# Design review: a nanobody against Immunity protein 22

The target is Immunity protein 22 from Hymenobacter.

Target sequence, numbered from its first residue: MANYMQVNVAELSWEEVKEHIYTLDGSLPDTYVLDVNCDDWYMWVDFINTNYKVVFRYTNEQEHEKIDFAAVLECWNNVDAENWPLARIFVGDIQIRCFFLAEDIIDGDIDPREFKKPDDHLQLIHYLTSISKLLGKQVVVLSEGTRIEDNNRFNPEPLLTIQQGGIWTSEYWL

Starting nanobody, numbered the same way straight along the chain: EVQLVESGGGLVQAGGSLRLSCVASGITDNMDSMAWYRQPPGNERDWVATIVDQVIFYADSVKGRFTVSRDNAKNTLYLQMNSLEPEDTATYYCWDFDNKIWGQGTLVTVSS

Co-folded model of the target and the binder:
Amino acid sequence: MANYMQVNVAELSWEEVKEHIYTLDGSLPDTYVLDVNCDDWYMWVDFINTNYKVVFRYTNEQEHEKIDFAAVLECWNNVDAENWPLARIFVGDIQIRCFFLAEDIIDGDIDPREFKKPDDHLQLIHYLTSISKLLGKQVVVLSEGTRIEDNNRFNPEPLLTIQQGGIWTSEYWL
Amino acid sequence: EVQLVESGGGLVQAGGSLRLSCVASGITDNMDSMAWYRQPPGNERDWVATIVDQVIFYADSVKGRFTVSRDNAKNTLYLQMNSLEPEDTATYYCWDFDNKIWGQGTLVTVSS
């Protein structure tokens, strides 16, 4: 079994971060907070609506400036594939899209093509760290198609892990 | 109503050192996510260093020469600049990620 060391992401140059974390291969990595409850969602929604520009919609014809969590709850209780919520969250010059995929996971994808300068990376780091502190939970960034196994083990290793004030990547990606 | 004020800039010879300060004032004590930027004369603002909680990121050009530290009791962010080069000449700004504000800047001039 391969044993991959964690690397403090701050030790990487921008060129290494761009090449290994924001790889331009057509895939969209996903940010996740796992094992969230309803209180976590209320805190997250309030935090996002207070601190970031948002474009929220659950139909193709209406956009809103704030996440309407009541609409999200209704969609989870009455599944309708044609009217599913989407939040685009603007974090500096990048955006994070939350699809509200499950009640126990706060999801968000990112687009490596938007990461053009160190500031873009640091804006994401600040966003993820803020969420981790807000909820007291780990935040991970996973390559597209990563399997989440028992005990929240990831295959392959996360691109980024935010936990307890630390910010890591895996040797696997380097 | 948070304000950031940089200080400590000045004229220094190449090889010298300076310590910059960024003092936050206002009701909020949140200095968890802060950065230093610099703007060389006639150029765009360049990123220098960022602190997020306990983790510190440096631009490649300043690694090993510059050190960021924070004194939460004084609401102050520091930038210790050693082995200064003429290319380090710039106005240095601090940035607060949470409050989304810039300081007014402090000028550093490094002579050859």
């Amino acid at each position: 079994m391969a044993n991959y060391m964690q690397v403090n992401v701050a030790e990487l140059s921008w060129e290494e971060v761009k090449e290994h974390i924001y790889t331009l291969d057509g895939s969209l990595p996903d940010t996740y907070v796992l094992d969230v409850n309803c209180d976590d969602w209320y805190m997250w929604v309030d935090f996002i609506n207070t601190n970031y520009k948002v474009v929220f919609r659950y139909t193709n014809e209406q956009e809103h400036e704030k996440i309407d969590f009541a609409a999200v709850l209704e969609c989870w209780n009455n599944v309708d594939a044609e009217n599913w919520p989407l939040a685009r969250i603007f974090v500096g010059d990048i955006q994070i899209r939350c699809f509200f995929l499950a009640e126990d996971i706060i999801d968000g994808d990112i687009d490596p093509r938007e990461f053009k300068k160190p500031d873009d990376h640091l804006q994401l780091i600040h966003y993820l760290t803020s969420i981790s502190k807000l909820l007291g939970k780990q935040v991970v960034v996973l390559s597209e198609g990563t399997r989440i196994e028992d005990n929240n083990r990831f295959n392959p290793e996360p691109l980024l892990t935010i936990q307890q004030g630390g910010i890591w990547t895996s040797e696997y990606w380097l | 109503e948070v304000q950031l004020v940089e200080s400590g800039g000045g004229l220094v010879q190449a090889g010298g050192s300076l310590r910059l300060s960024c003092v936050a004032s206002g009701i909020t004590d949140n200095m968890d996510s802060m950065a230093w930027y610099r703007q060389p004369p006639g150029n765009e603002r360049d990123w220098v260093a960022t602190i997020v909680d306990q983790v510190i990121f440096y631009a490649d050009s300043v690694k090993g020469r510059f050190t960021v530290s924070r004194d939460n009791a004084k609401n102050t962010l520091y930038l210790q600049m050693n082995s200064l080069e003429p290319e380090d000449t710039a106005t240095y700004y601090c940035w607060d990620f949470d409050n989304k504000i810039w300081g007014q800047g402090t000028l550093v001039t490094v002579s050859s």

Every structure and every binding outcome here is a model's computed estimate; nothing was measured.

## Trial 1: D53L

D53 sits in CDR2 of the binder, where its acidic side chain forms a salt bridge with the target's K133. The mutation replaces it with leucine, which is similar in size but uncharged and greasy.

D53L is predicted to impair binding, so the starting design remains the current lead. In the model, L53 has only marginal contact with K133. The likely reason is the lost charge pairing: leucine offers a lysine no opposite charge.

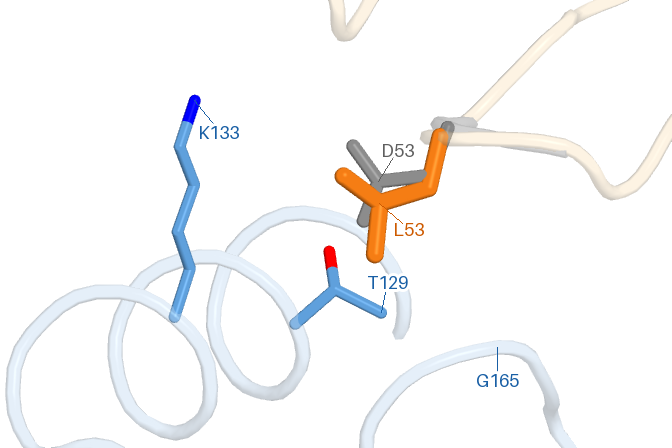
Close-up of D53L near T129, K133 and G165 of the target, with the old side chain in gray, the new one in orange and the target's residues in blue. Only one of the repeated predictions is pictured each time, with dashes for its possible hydrogen bonds; the discussion ignores those that don't recur across predictions.

## Trial 2: Y58R

Y58 is near the end of CDR2 and has no steady contact with the target. The mutation exchanges its aromatic ring for a long, positively charged arginine.

By the model, the design is more likely to bind with Y58R, and R58 is carried forward in the new current lead. Yet R58 makes no steady target contact either, so the contacts don't explain the gain. A long-range charge effect is possible, but nothing in the modelled interface confirms it.

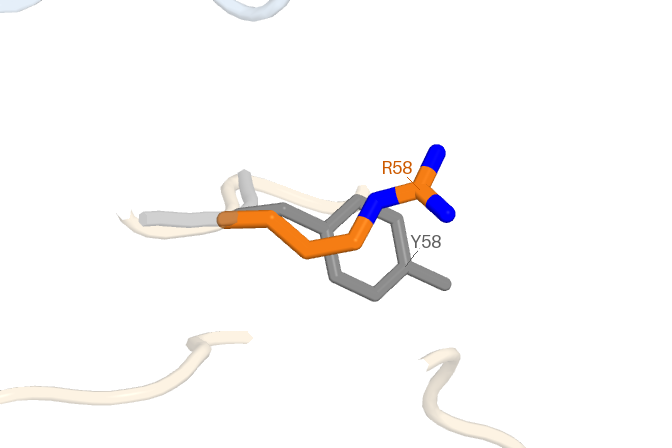
Close-up of Y58R, with no target residue close enough to be drawn.

## Trial 3: F97N

F97, in CDR3, lays its aromatic ring against the target's Q123 and H126. Asparagine is smaller and polar, and has no ring.

The modelled interface deteriorates sharply, and the current lead stays as it was. The model gives no reliable placement for N97, so its contacts can't be read. The loss probably reflects the missing aromatic surface, which a short amide can't replace.

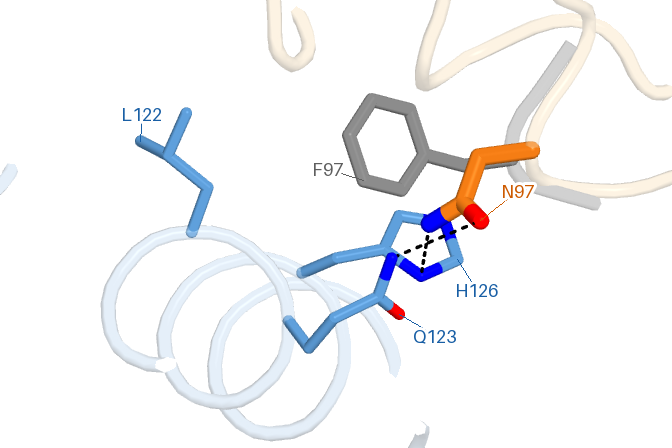
Close-up of F97N, with L122, Q123 and H126 of the target.

## Trial 4: D32W + F97S

This trial changes two binder loops at once. In CDR1, D32 forms a salt bridge with the target's K133, and D32W puts a bulky, uncharged aromatic there. In CDR3, F97 rests on Q123 and H126, and F97S cuts it down to a small polar side chain.

Predicted affinity is much lower for the pair, which is not kept. Neither new residue is placed with confidence. The pair gives up both a negative charge facing a lysine and an aromatic surface, and either loss could contribute; this trial can't separate them.

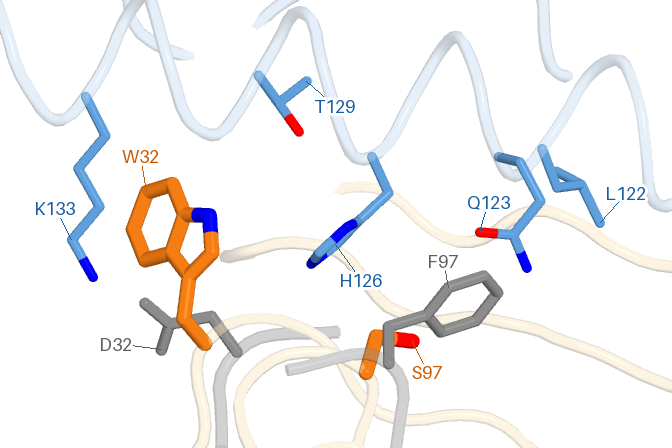
Close-up of D32W and F97S, with L122, Q123, H126, T129 and K133 of the target.

## Trial 5: S33N

S33 is a small CDR1 residue that both hydrogen-bonds to the target's H126 and sits against it. Asparagine is also polar, but larger.

S33N is predicted to be strongly deleterious, and S33 stays in the current lead. The modelled position of N33 is too uncertain to interpret. Since polarity is retained, the added size is the more likely problem.

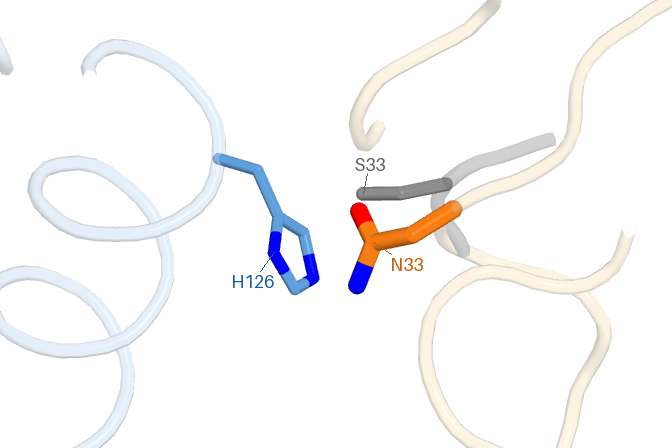
Close-up of S33N, with H126 of the target.

## Trial 6: T50I

T50, in CDR2, touches the target's L122. Isoleucine is somewhat larger and swaps threonine's hydroxyl for hydrocarbon, which on paper might suit a leucine neighbour.

By the model, the variant is far less likely to bind, and T50 is retained. I50 has no dependable modelled pose, so the contacts leave the cause open. One plausible reading is that this spot has little room for extra bulk.

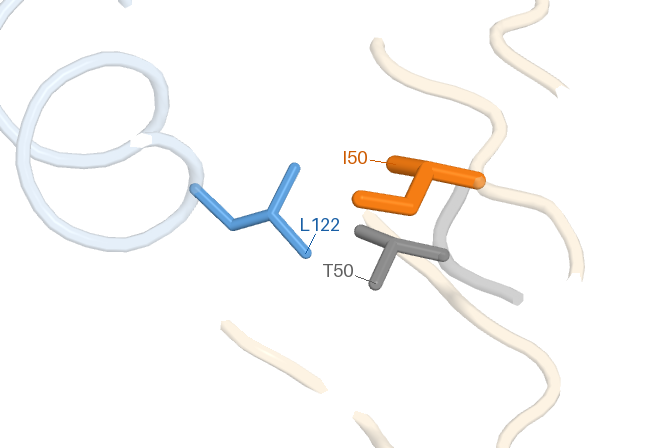
Close-up of T50I, with L122 of the target.

## Trial 7: D32Y + F57Y

D32 again offers its salt bridge to K133, and D32Y replaces the charge with a neutral aromatic. F57, in CDR2, is buried among the target's V9, A10, L122, I125 and I167; F57Y keeps the ring but adds a hydroxyl.

The pair is predicted to impair binding severely, and the current lead is unchanged. The model can't place either tyrosine reliably. Losing the charge at 32 and bringing a polar group into a greasy pocket at 57 are both reasonable suspects, but the blame can't be divided.

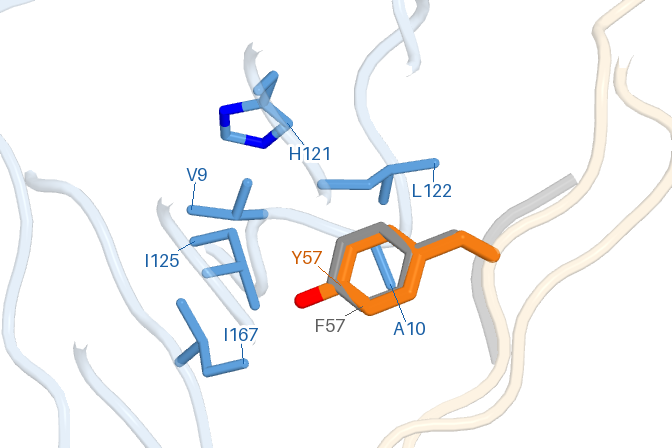
Close-up of F57Y, with V9, A10, H121, L122, I125 and I167 of the target.

## Trial 8: T50S + V52I

Both mutations are in CDR2. T50 touches L122, and T50S trims it by one methyl group. V52 lies against T129 and I167, and V52I lengthens it by one carbon while keeping it hydrophobic.

The modelled interface improves, and S50 and I52 both join the current lead. S50 now only grazes L122, while I52 reaches I125, H126 and T129 but no longer I167. S33 also loses its hydrogen bond and its close contact with H126. The larger greasy surface of I52 may account for the gain, though the trial doesn't isolate it from T50S.

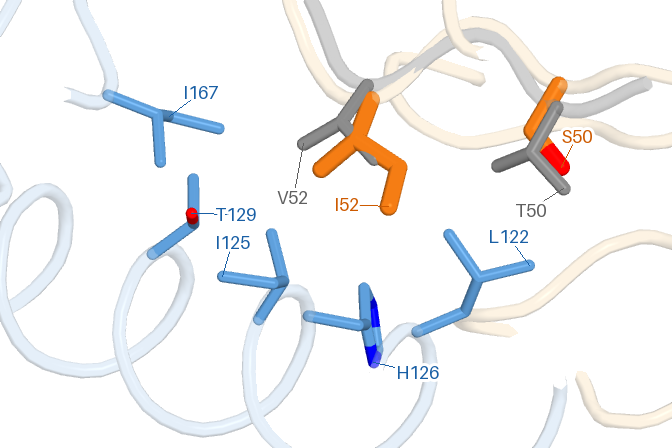
Close-up of T50S and V52I, with L122, I125, H126, T129 and I167 of the target.

## Trial 9: D53Y

D53 now lies against T129 and K133 as well as forming its salt bridge with K133. Tyrosine removes the charge but brings a large aromatic ring with a hydroxyl.

The change is predicted to be neutral, so D53 stays. Y53 keeps the contact with both T129 and K133 but gives up the salt bridge. Its broad ring probably compensates for the missing charge.

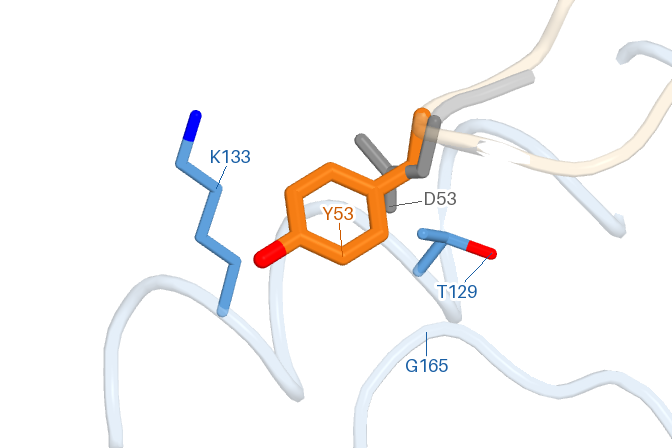
Close-up of D53Y, with T129, K133 and G165 of the target.

## Trial 10: N30W + D53L

N30, in CDR1, has no steady target contact, and N30W gives it a large aromatic side chain. D53L again removes the acid that touches T129 and pairs with K133.

Predicted affinity is lower, and neither mutation is adopted. W30 gains no steady contact, while L53 touches T129 but no longer K133. The lost charge is a likely contributor, in keeping with the first trial, though the share of N30W is unknown.

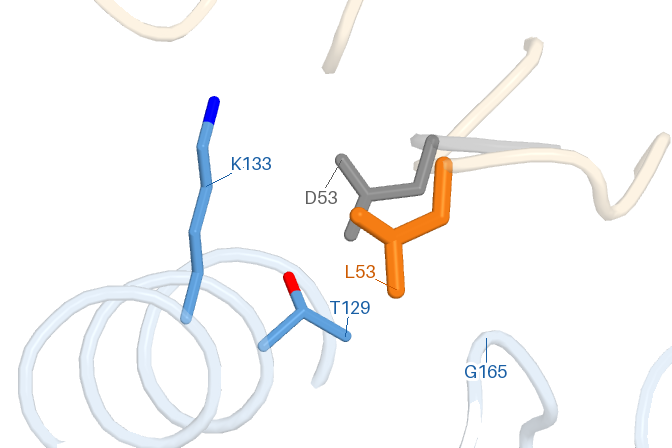
Close-up of D53L from the N30W + D53L pair, with T129, K133 and G165 of the target.

## Trial 11: F57M

F57 still fills the pocket formed by V9, A10, L122, I125 and I167. Methionine is also hydrophobic, but is flexible and has no ring.

The model rates this variant less likely to bind, and F57 is kept. M57 holds on to A10, L122 and I125 but loses V9 and I167. A slimmer side chain probably fills the pocket less completely.

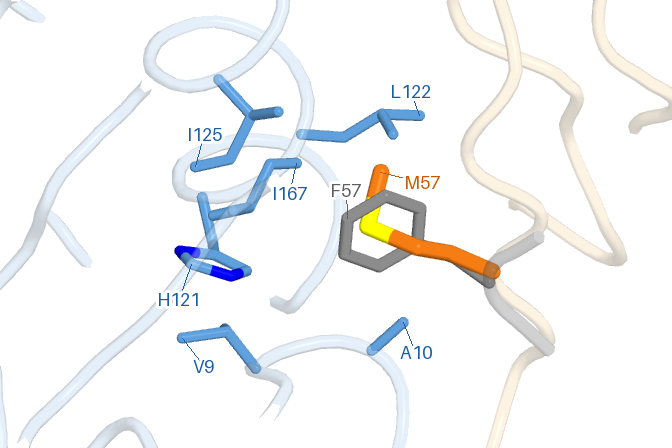
Close-up of F57M, with V9, A10, H121, L122, I125 and I167 of the target.

## Trial 12: V55Y

V55, in CDR2, rests on the target's I167. Tyrosine is much larger and adds both a ring and a hydroxyl.

V55Y is predicted to be deleterious, and the current lead keeps its valine. That is despite new contacts: Y55 touches G165, G166 and I167 and hydrogen-bonds to the backbone of G166, while F97 gains L122. Elsewhere, K63 loses its hydrogen bond to the backbone of L12. The bulk at 55 may cost more than its contacts return, but the contacts alone don't settle it.

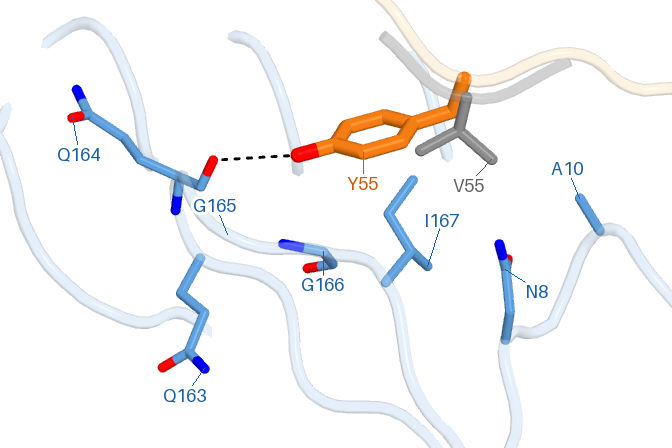
Close-up of V55Y, with N8, A10, Q163, Q164, G165, G166 and I167 of the target.

## Trial 13: S33R + S50N

In the current lead, S33 and S50 have only slight contact with H126 and L122, respectively. S33R introduces a long, positively charged side chain, and S50N a larger polar one.

Together they make the modelled interface far worse, and both serines remain. Neither replacement has a trustworthy pose. Added size at two small positions is the simplest explanation, and R33 would also bring positive charge into the neighbourhood of K133.

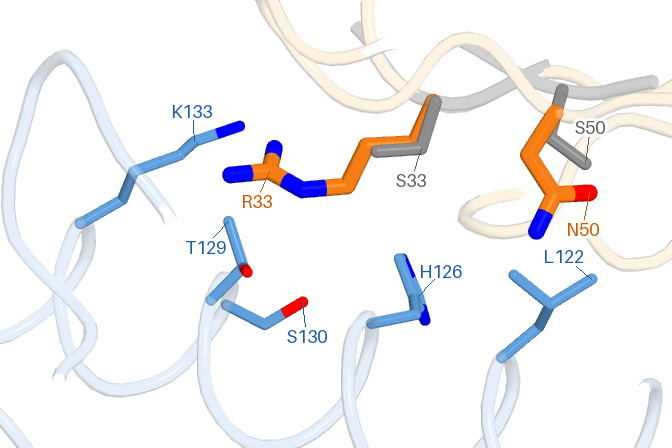
S33R and S50N laid onto the earlier design's pose, with L122, H126, T129, S130 and K133 of the target.

## Trial 14: F57T + D98A

F57 keeps its five-residue pocket, and F57T replaces the ring with a small, partly polar side chain. D98, in CDR3, hydrogen-bonds to H126, and D98A removes the group that does so.

Binding is predicted to suffer heavily, and the pair is dropped. T57 only brushes A10, and A98 has little contact with H126. S33 regains its hydrogen bond to H126 and F97 reaches L122, but D60 loses its hydrogen bond to the backbone of W14. The emptied pocket and the missing hydrogen bond could both matter.

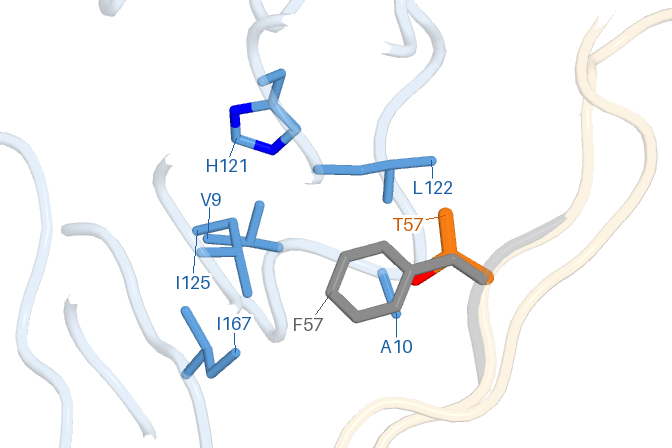
Close-up of F57T, with V9, A10, H121, L122, I125 and I167 of the target.

## Trial 15: F97Y

F97 now lies against H126. Tyrosine preserves the aromatic ring and adds a hydroxyl.

The mutation is predicted to be beneficial, and Y97 enters the current lead. It keeps the contact with H126 and shows no new one, so the contacts don't explain the gain. The added polarity may simply suit this setting better.

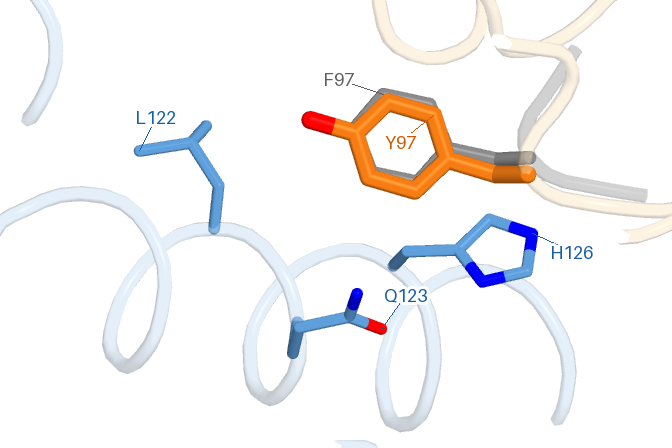
Close-up of F97Y, with L122, Q123 and H126 of the target.

## The final design

The best design overall carries Y58R, T50S, V52I and F97Y. Its predicted binding is far better than that of the start, and its modelled interface is confident.

Final nanobody sequence: EVQLVESGGGLVQAGGSLRLSCVASGITDNMDSMAWYRQPPGNERDWVASIIDQVIFRADSVKGRFTVSRDNAKNTLYLQMNSLEPEDTATYYCWDYDNKIWGQGTLVTVSS

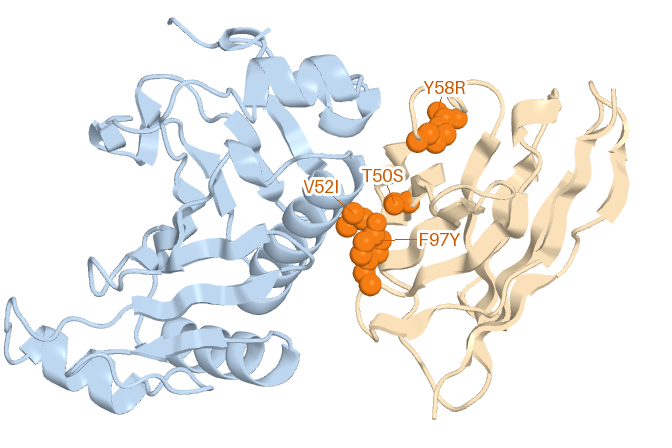
The whole final complex, with the target in pale blue, the binder in pale orange and the side chains that differ from the start as orange spheres.

## What this target wants from a binder

The predictions favor a large aromatic anchor at 57, set among V9, A10, L122, I125 and I167. Phenylalanine is the best residue tried: methionine alone is worse, while tyrosine and threonine fail only in pairs. Position 97 also favors an aromatic ring against H126, with tyrosine ahead of phenylalanine and asparagine clearly poor.

Near K133, avoid leucine at 53; aspartate and tyrosine are predicted to do about equally well. An acid at 32 also looks sensible, since it keeps a salt bridge with K133, but its replacements were tried only alongside other changes. The same doubt covers D98 and its hydrogen bond to H126.

Keep 33 and 50 small. Asparagine at 33 and isoleucine at 50 are each strongly disfavored, while serine at 50 is supported only together with isoleucine at 52. That isoleucine offers a greasy surface to I125, H126 and T129. At 55, valine is favored over tyrosine, a reminder that more contacts need not mean better predicted binding. Arginine at 58 is favored for reasons the contacts don't reveal.

Y37, W47, D60, K63 and K100 complete the modelled interface, touching D119, P118 and L122, S13 and W14, L12, and N51 in turn. None was varied, so keeping them is the cautious choice rather than a tested lesson.